# Side-chain changes in a nanobody against FeoC

The nanobody covers a surface formed mainly by a central β-strand and the C-terminal stretch of its target, the iron transport protein FeoC of Vibrio astriarenae. All structures and binding outcomes here come from computation, not experiment.

Target sequence: MIVSQLYEYICQQGTMSQAQLAQHFGVSADGIDAMLDIWIQKGKLSRLLDTNPITKKQSVRYAVTKDDGLSVTVTM

Starting nanobody: QVQLVESGGGLVQAGGSLRLSCAASGSVGDNSQTGWYRQAPGKQRELVATINRKGNTRYADSVKGRFTISRDNAKNTVYLQMNSLKPEDTAVYYCRHLEPGSRIIYQYWGQGTQVTVSS

Here is the predicted structure of the unmutated complex.
């Protein structure tokens, strides 16, 4: 099941961007977000909107929701 | 919506102390979390400490007992008191602020402040 494979991949890799997931699974960014929204509604996954402090560019990432709801791993 | 300014970094000898500040401007919600991360050259950015608006804290094992995170809600400022500093604490320290929203979490980073601990 691709929806479960997406979730398990994020669990394995940590925080992942829409673009990384789209490239890895061969699915559009909108398709990635739609499939992951199921997990977000269940409280298993968090959708993050990151703002780059220098360029001010925004990007969407997904991370597994921790018990406090706000713990994420950050990579540069 | 939220902007973060870190201050308080610098050069200090091993065993010394520094206090970092992270001042937030903009709309800061009651369910937000603020924390400190650090990045040494050639390493990934790692968690140092977090604090939420209720006062709950979390610390990396490497800093427990030496670092204390605290906040002043009236000033929207979070502090990191760093005691008993070691050369291995040398890194750029980044403030991270999370604002929960409807089905999305807004993540903000400061630009970083350098901490250098000499032996």

Numbering is sequential along each chain, not by an antibody scheme. In the starting model, binder residues I105 and Q107 in CDR3 pair backbone to backbone with target R47, L49 and T51, while the binder framework rests against target V72, V74 and M76. Each mutant is made from, and compared with, the best design so far, called the template.

1. L98F puts an aromatic ring in place of a CDR3 leucine that rests on target L70. With L98F in place, predicted binding is far weaker than for the template. No reliable pose emerges, so crowding by the ring is only a possible explanation.

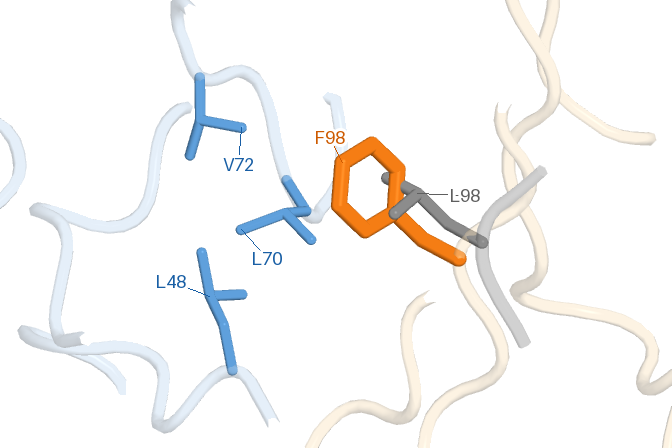
L98F beside target L48, L70 and V72, with the old side chain gray, the new one orange and target residues blue. The close-ups each come from a single predicted structure, whose polar contacts are dashed; the description keeps to bonds found in a majority of the models.

2. R103M replaces a CDR3 arginine that forms a salt bridge with target D37, touches target Q41 and makes a backbone hydrogen bond to target R47, despite their like charges. The change weakens predicted binding. The mutant cannot be placed with confidence, but loss of the positive charge is a plausible cause.

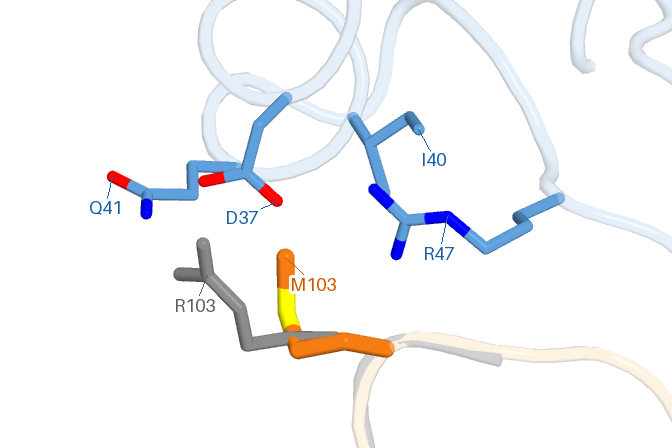
R103M with target D37, I40, Q41 and R47.

3. R96K keeps the charge of a CDR3 residue that only grazes target V72. The sequence containing R96K is predicted to bind more loosely. Its pose is uncertain, and the arginine's marginal contact does not explain the result.

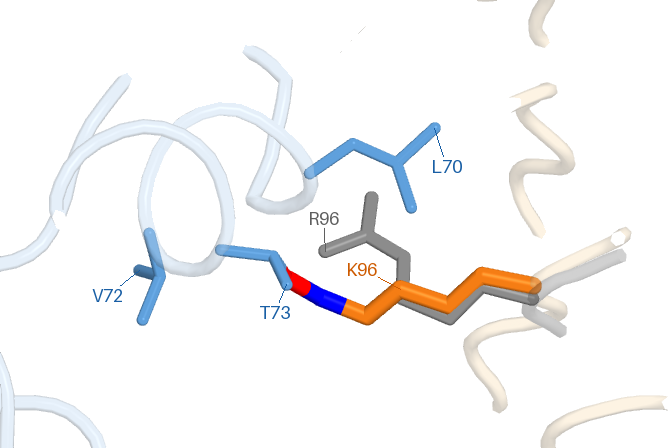
R96K near target L70, V72 and T73.

4. I104Y enlarges a CDR3 side chain lying against target R47 and L49. Once I104Y is introduced, the modelled interaction strengthens, and this mutant becomes the template. Tyrosine keeps both contacts and reaches target V60, probably covering more nonpolar surface. Binder R103 also trades target D37 and Q41 for a salt bridge with target D33 and packing against target R47, while binder Y108 meets target T51.

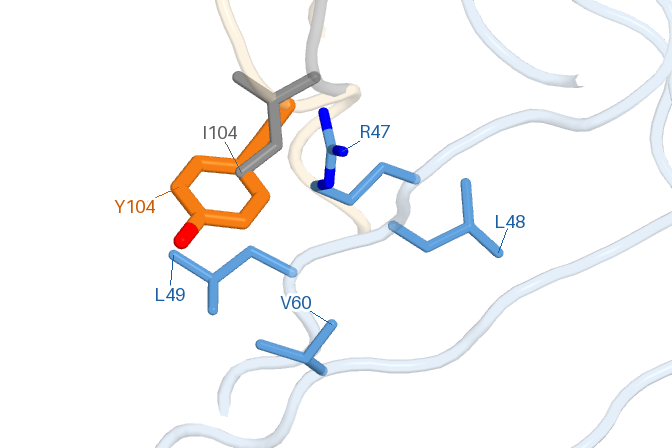
I104Y with target R47, L48, L49 and V60.

5. Q107N shortens a CDR3 residue that pairs with the backbone of target L49 and T51 and both touches and hydrogen-bonds to target D50. With Q107N in place, predicted binding is stronger, and the change is kept. Asparagine makes the same contacts, but the pose shifts: binder L98 gains target V72, while binder I105 and W109 leave target L48 and V74, respectively. The shorter amide may let the nanobody settle more favorably.

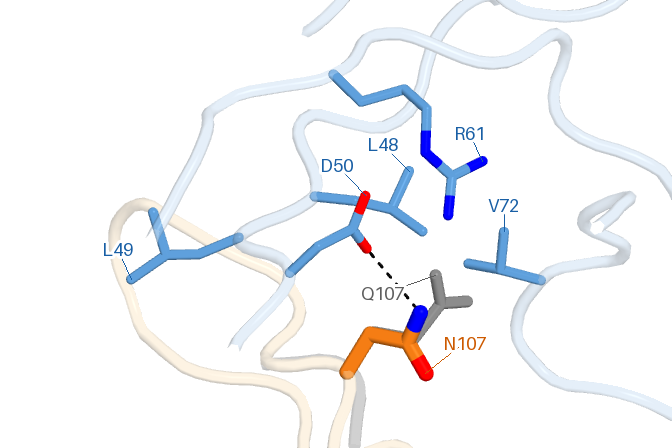
Q107N with target L48, L49, D50, R61 and V72.

6. P100R replaces a CDR3 proline that has no lasting contact with the target. The change strengthens predicted binding and joins the template. The arginine hydrogen-bonds to the backbone of target S71, and binder R96 gains a bond to that of target T75. Both probably help secure the target's C-terminal stretch.

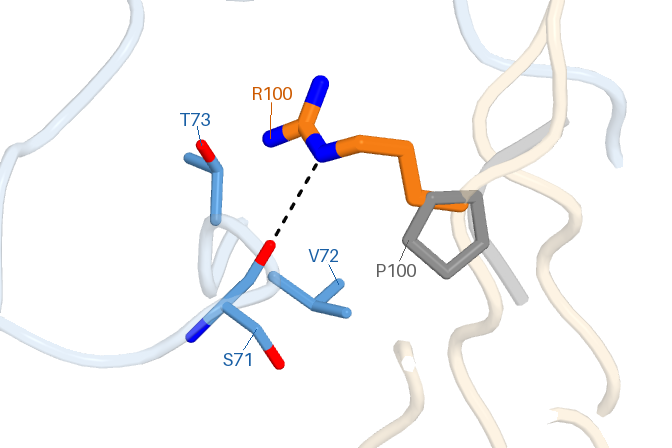
P100R beside target S71, V72 and T73.

7. Y104E substitutes an acid for the ring covering target R47, L49 and V60. The sequence containing Y104E is predicted to bind far more loosely. Glutamate loses target V60, and binder R103 loses its salt bridge to target D33 and its packing against target R47. Even beside an arginine, this patch appears to suit a broad ring better than a negative charge.

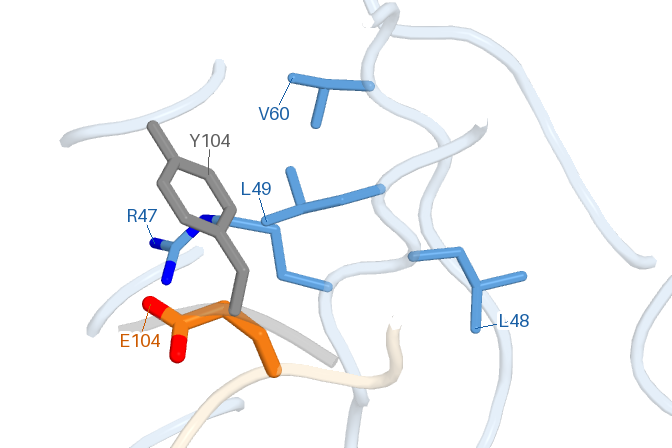
Y104E with target R47, L48, L49 and V60.

8. L98P places proline where the leucine now touches target V72 and V74. Once L98P is introduced, the modelled interaction weakens sharply. Proline holds no stable contact and the pose moves; new contacts form elsewhere, but binder Y37 and R96 lose target M76 and T75, respectively. Lost nonpolar packing and a constrained backbone probably both contribute.

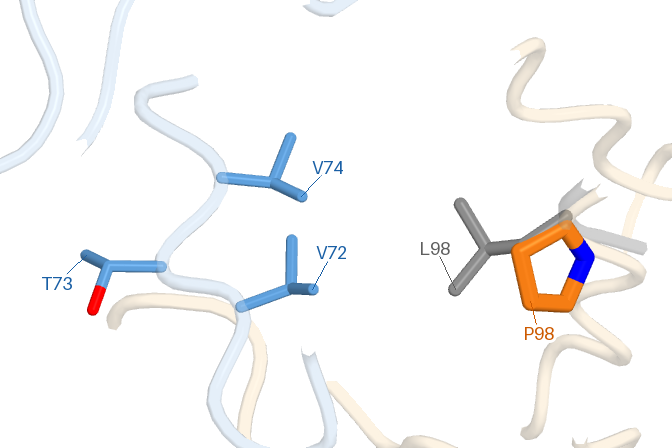
L98P near target V72, T73 and V74.

9. Y104I restores the original isoleucine in place of the tyrosine on target R47, L49 and V60. With Y104I in place, predicted binding is weaker than for the template. The contact with target V60 disappears, and binder R103 returns from target D33 to D37 and Q41. This mirrors mutant 4 and suggests that tyrosine also helps position its neighbor.

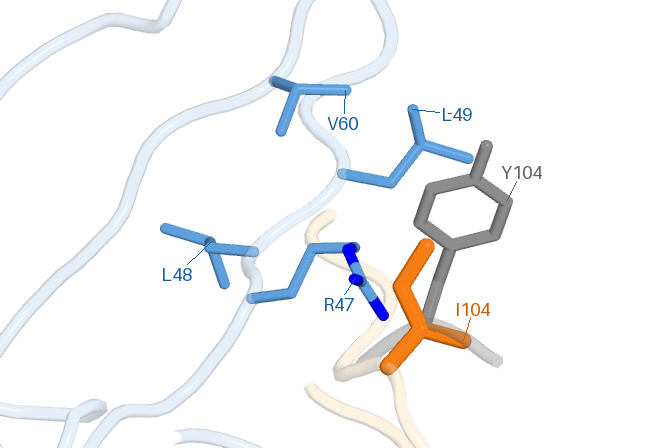
Y104I with target R47, L48, L49 and V60.

10. N107Q restores the longer amide at the position contacting target L49, D50 and T51. The change greatly weakens predicted binding. Local contacts survive, but binder Y37 loses target M76 and binder R96 loses its bond to target T75. The extra methylene seems to affect how the rest of the nanobody sits.

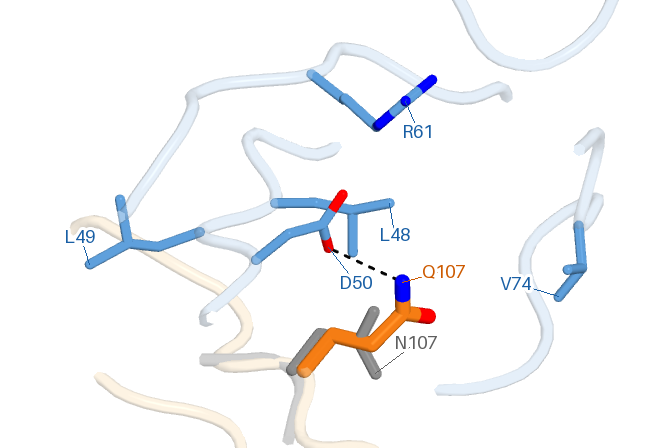
N107Q with target L48, L49, D50, R61 and V74.

11. N31D puts a negative charge at a CDR1 position that hydrogen-bonds to target S71. The sequence containing N31D is predicted to bind about as tightly as the template, which is retained. Aspartate loses the bond and merely brushes target L70, suggesting that the bond contributes little.

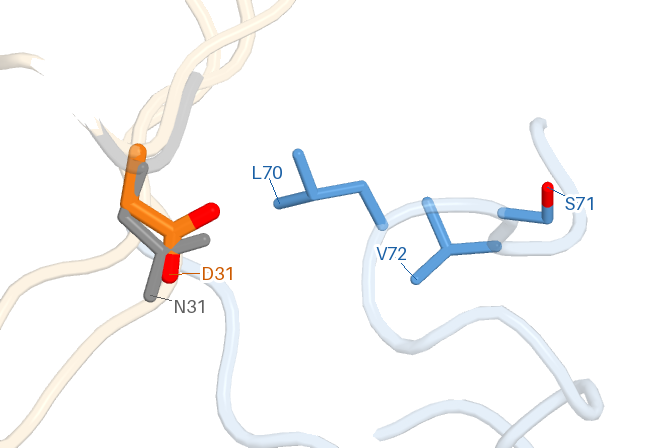
N31D near target L70, S71 and V72.

12. R103P removes the arginine that now pairs with target D33 and meets target R47 through packing and a backbone hydrogen bond. Once R103P is introduced, the modelled interaction weakens greatly. Only a glancing contact with target R47 remains. Like methionine, proline lacks the charge, and its missing backbone NH may add to the cost.

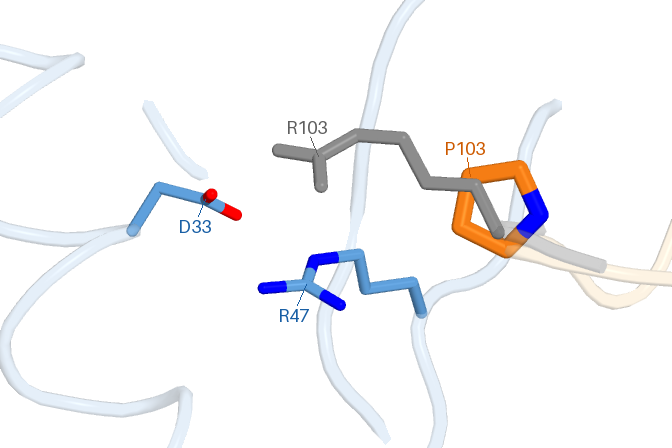
R103P with target D33 and R47.

13. N31W puts a large ring system in place of the asparagine bonded to target S71. With N31W in place, predicted binding is weaker. Tryptophan scarcely reaches target D68, and binder R96 loses its bond to target T75. Since aspartate gives up the bond to target S71 without evident cost, bulk is the likelier cause.

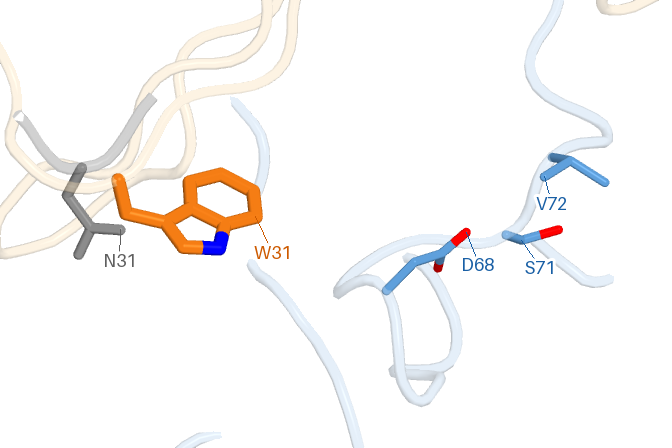
N31W near target D68, S71 and V72.

14. N107T introduces a β-branched side chain where asparagine contacts target L49, D50 and T51. The change weakens predicted binding by a large margin. Threonine keeps the bonds to target L49 and D50 and touches target L48, but no longer pairs with target T51. As with glutamine, the links from binder Y37 and R96 to target M76 and T75 vanish, suggesting poorer seating despite some new packing elsewhere.

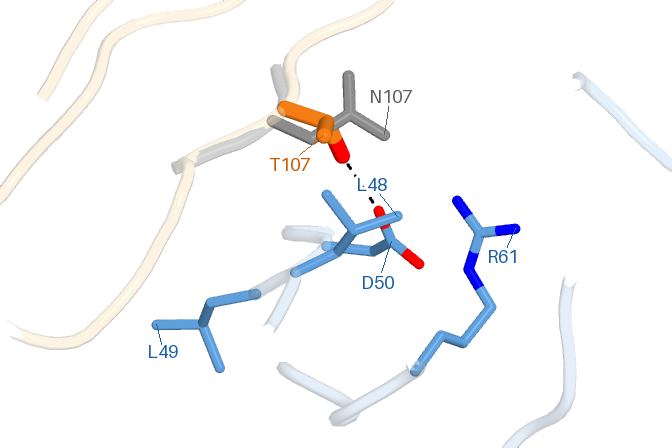
N107T with target L48, L49, D50 and R61.

15. Q33T shortens a CDR1 residue in faint contact with target D68, L70 and V72. The sequence containing Q33T is expected to bind with roughly unchanged tightness, and the template stands. Threonine only skims target L70, consistent with a peripheral position.

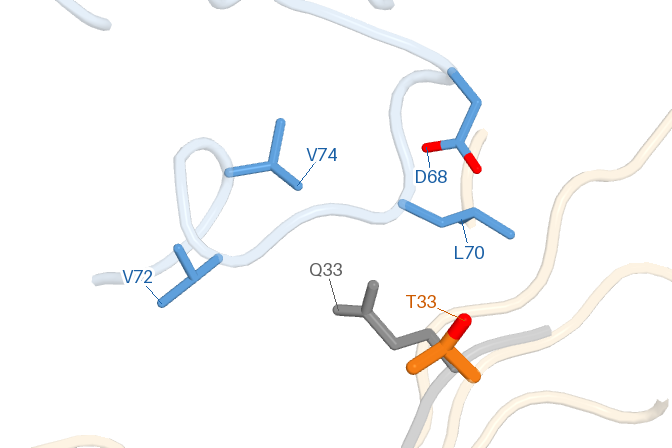
Q33T near target D68, L70, V72 and V74.

16. Q33L makes the same position, at the edge of target D68, L70 and V72, nonpolar. Once Q33L is introduced, the modelled interaction persists at about the same strength, and the change is not kept. The leucine and binder I105 both settle against target L70, but this extra packing apparently adds little.

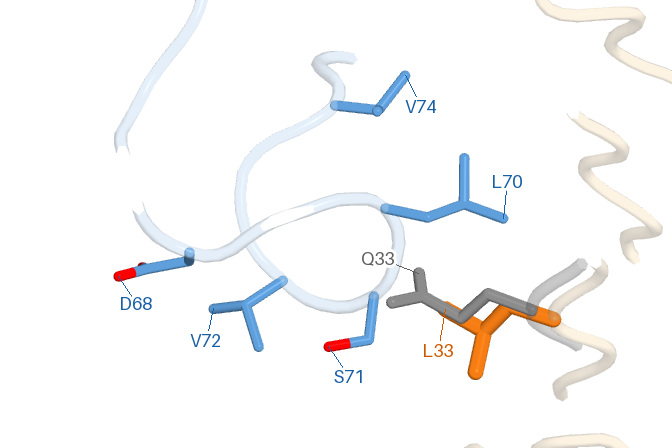
Q33L near target D68, L70, S71, V72 and V74.

The best design carries P100R, I104Y and Q107N. Its interface is modelled with confidence, and its predicted binding is far stronger than that of the starting nanobody.

Final sequence: QVQLVESGGGLVQAGGSLRLSCAASGSVGDNSQTGWYRQAPGKQRELVATINRKGNTRYADSVKGRFTISRDNAKNTVYLQMNSLKPEDTAVYYCRHLERGSRYIYNYWGQGTQVTVSS

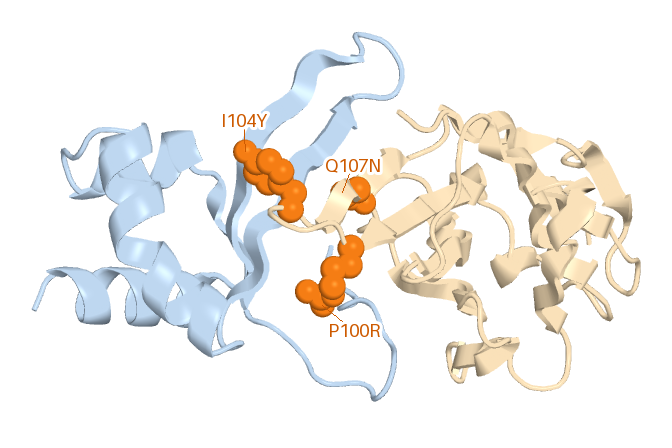
The final complex, with the target pale blue, the binder pale orange and the side chains that differ from the start as orange spheres.

The predictions favor a binder whose CDR3 pairs, through positions 105 and 107, with the backbone of target R47, L49 and T51. Along this segment they prefer arginine at binder position 103 to reach target D33, tyrosine at 104 to span target R47, L49 and V60, and the short amide of asparagine at 107 beside target D50. Against the target's C-terminal stretch, they favor leucine at binder position 98 on target V72 and V74, and arginines at 96 and 100 bonded to the target backbone. Binder framework residues Y37, R45 and W109 surround target M76, although no mutant tests them.

The substitutions to avoid in the binder, by these predictions, are phenylalanine or proline at 98, lysine at 96, methionine or proline at 103, isoleucine or glutamate at 104, glutamine or threonine at 107, and tryptophan at 31. Aspartate at binder position 31 and threonine or leucine at 33 are tolerated but bring no predicted gain.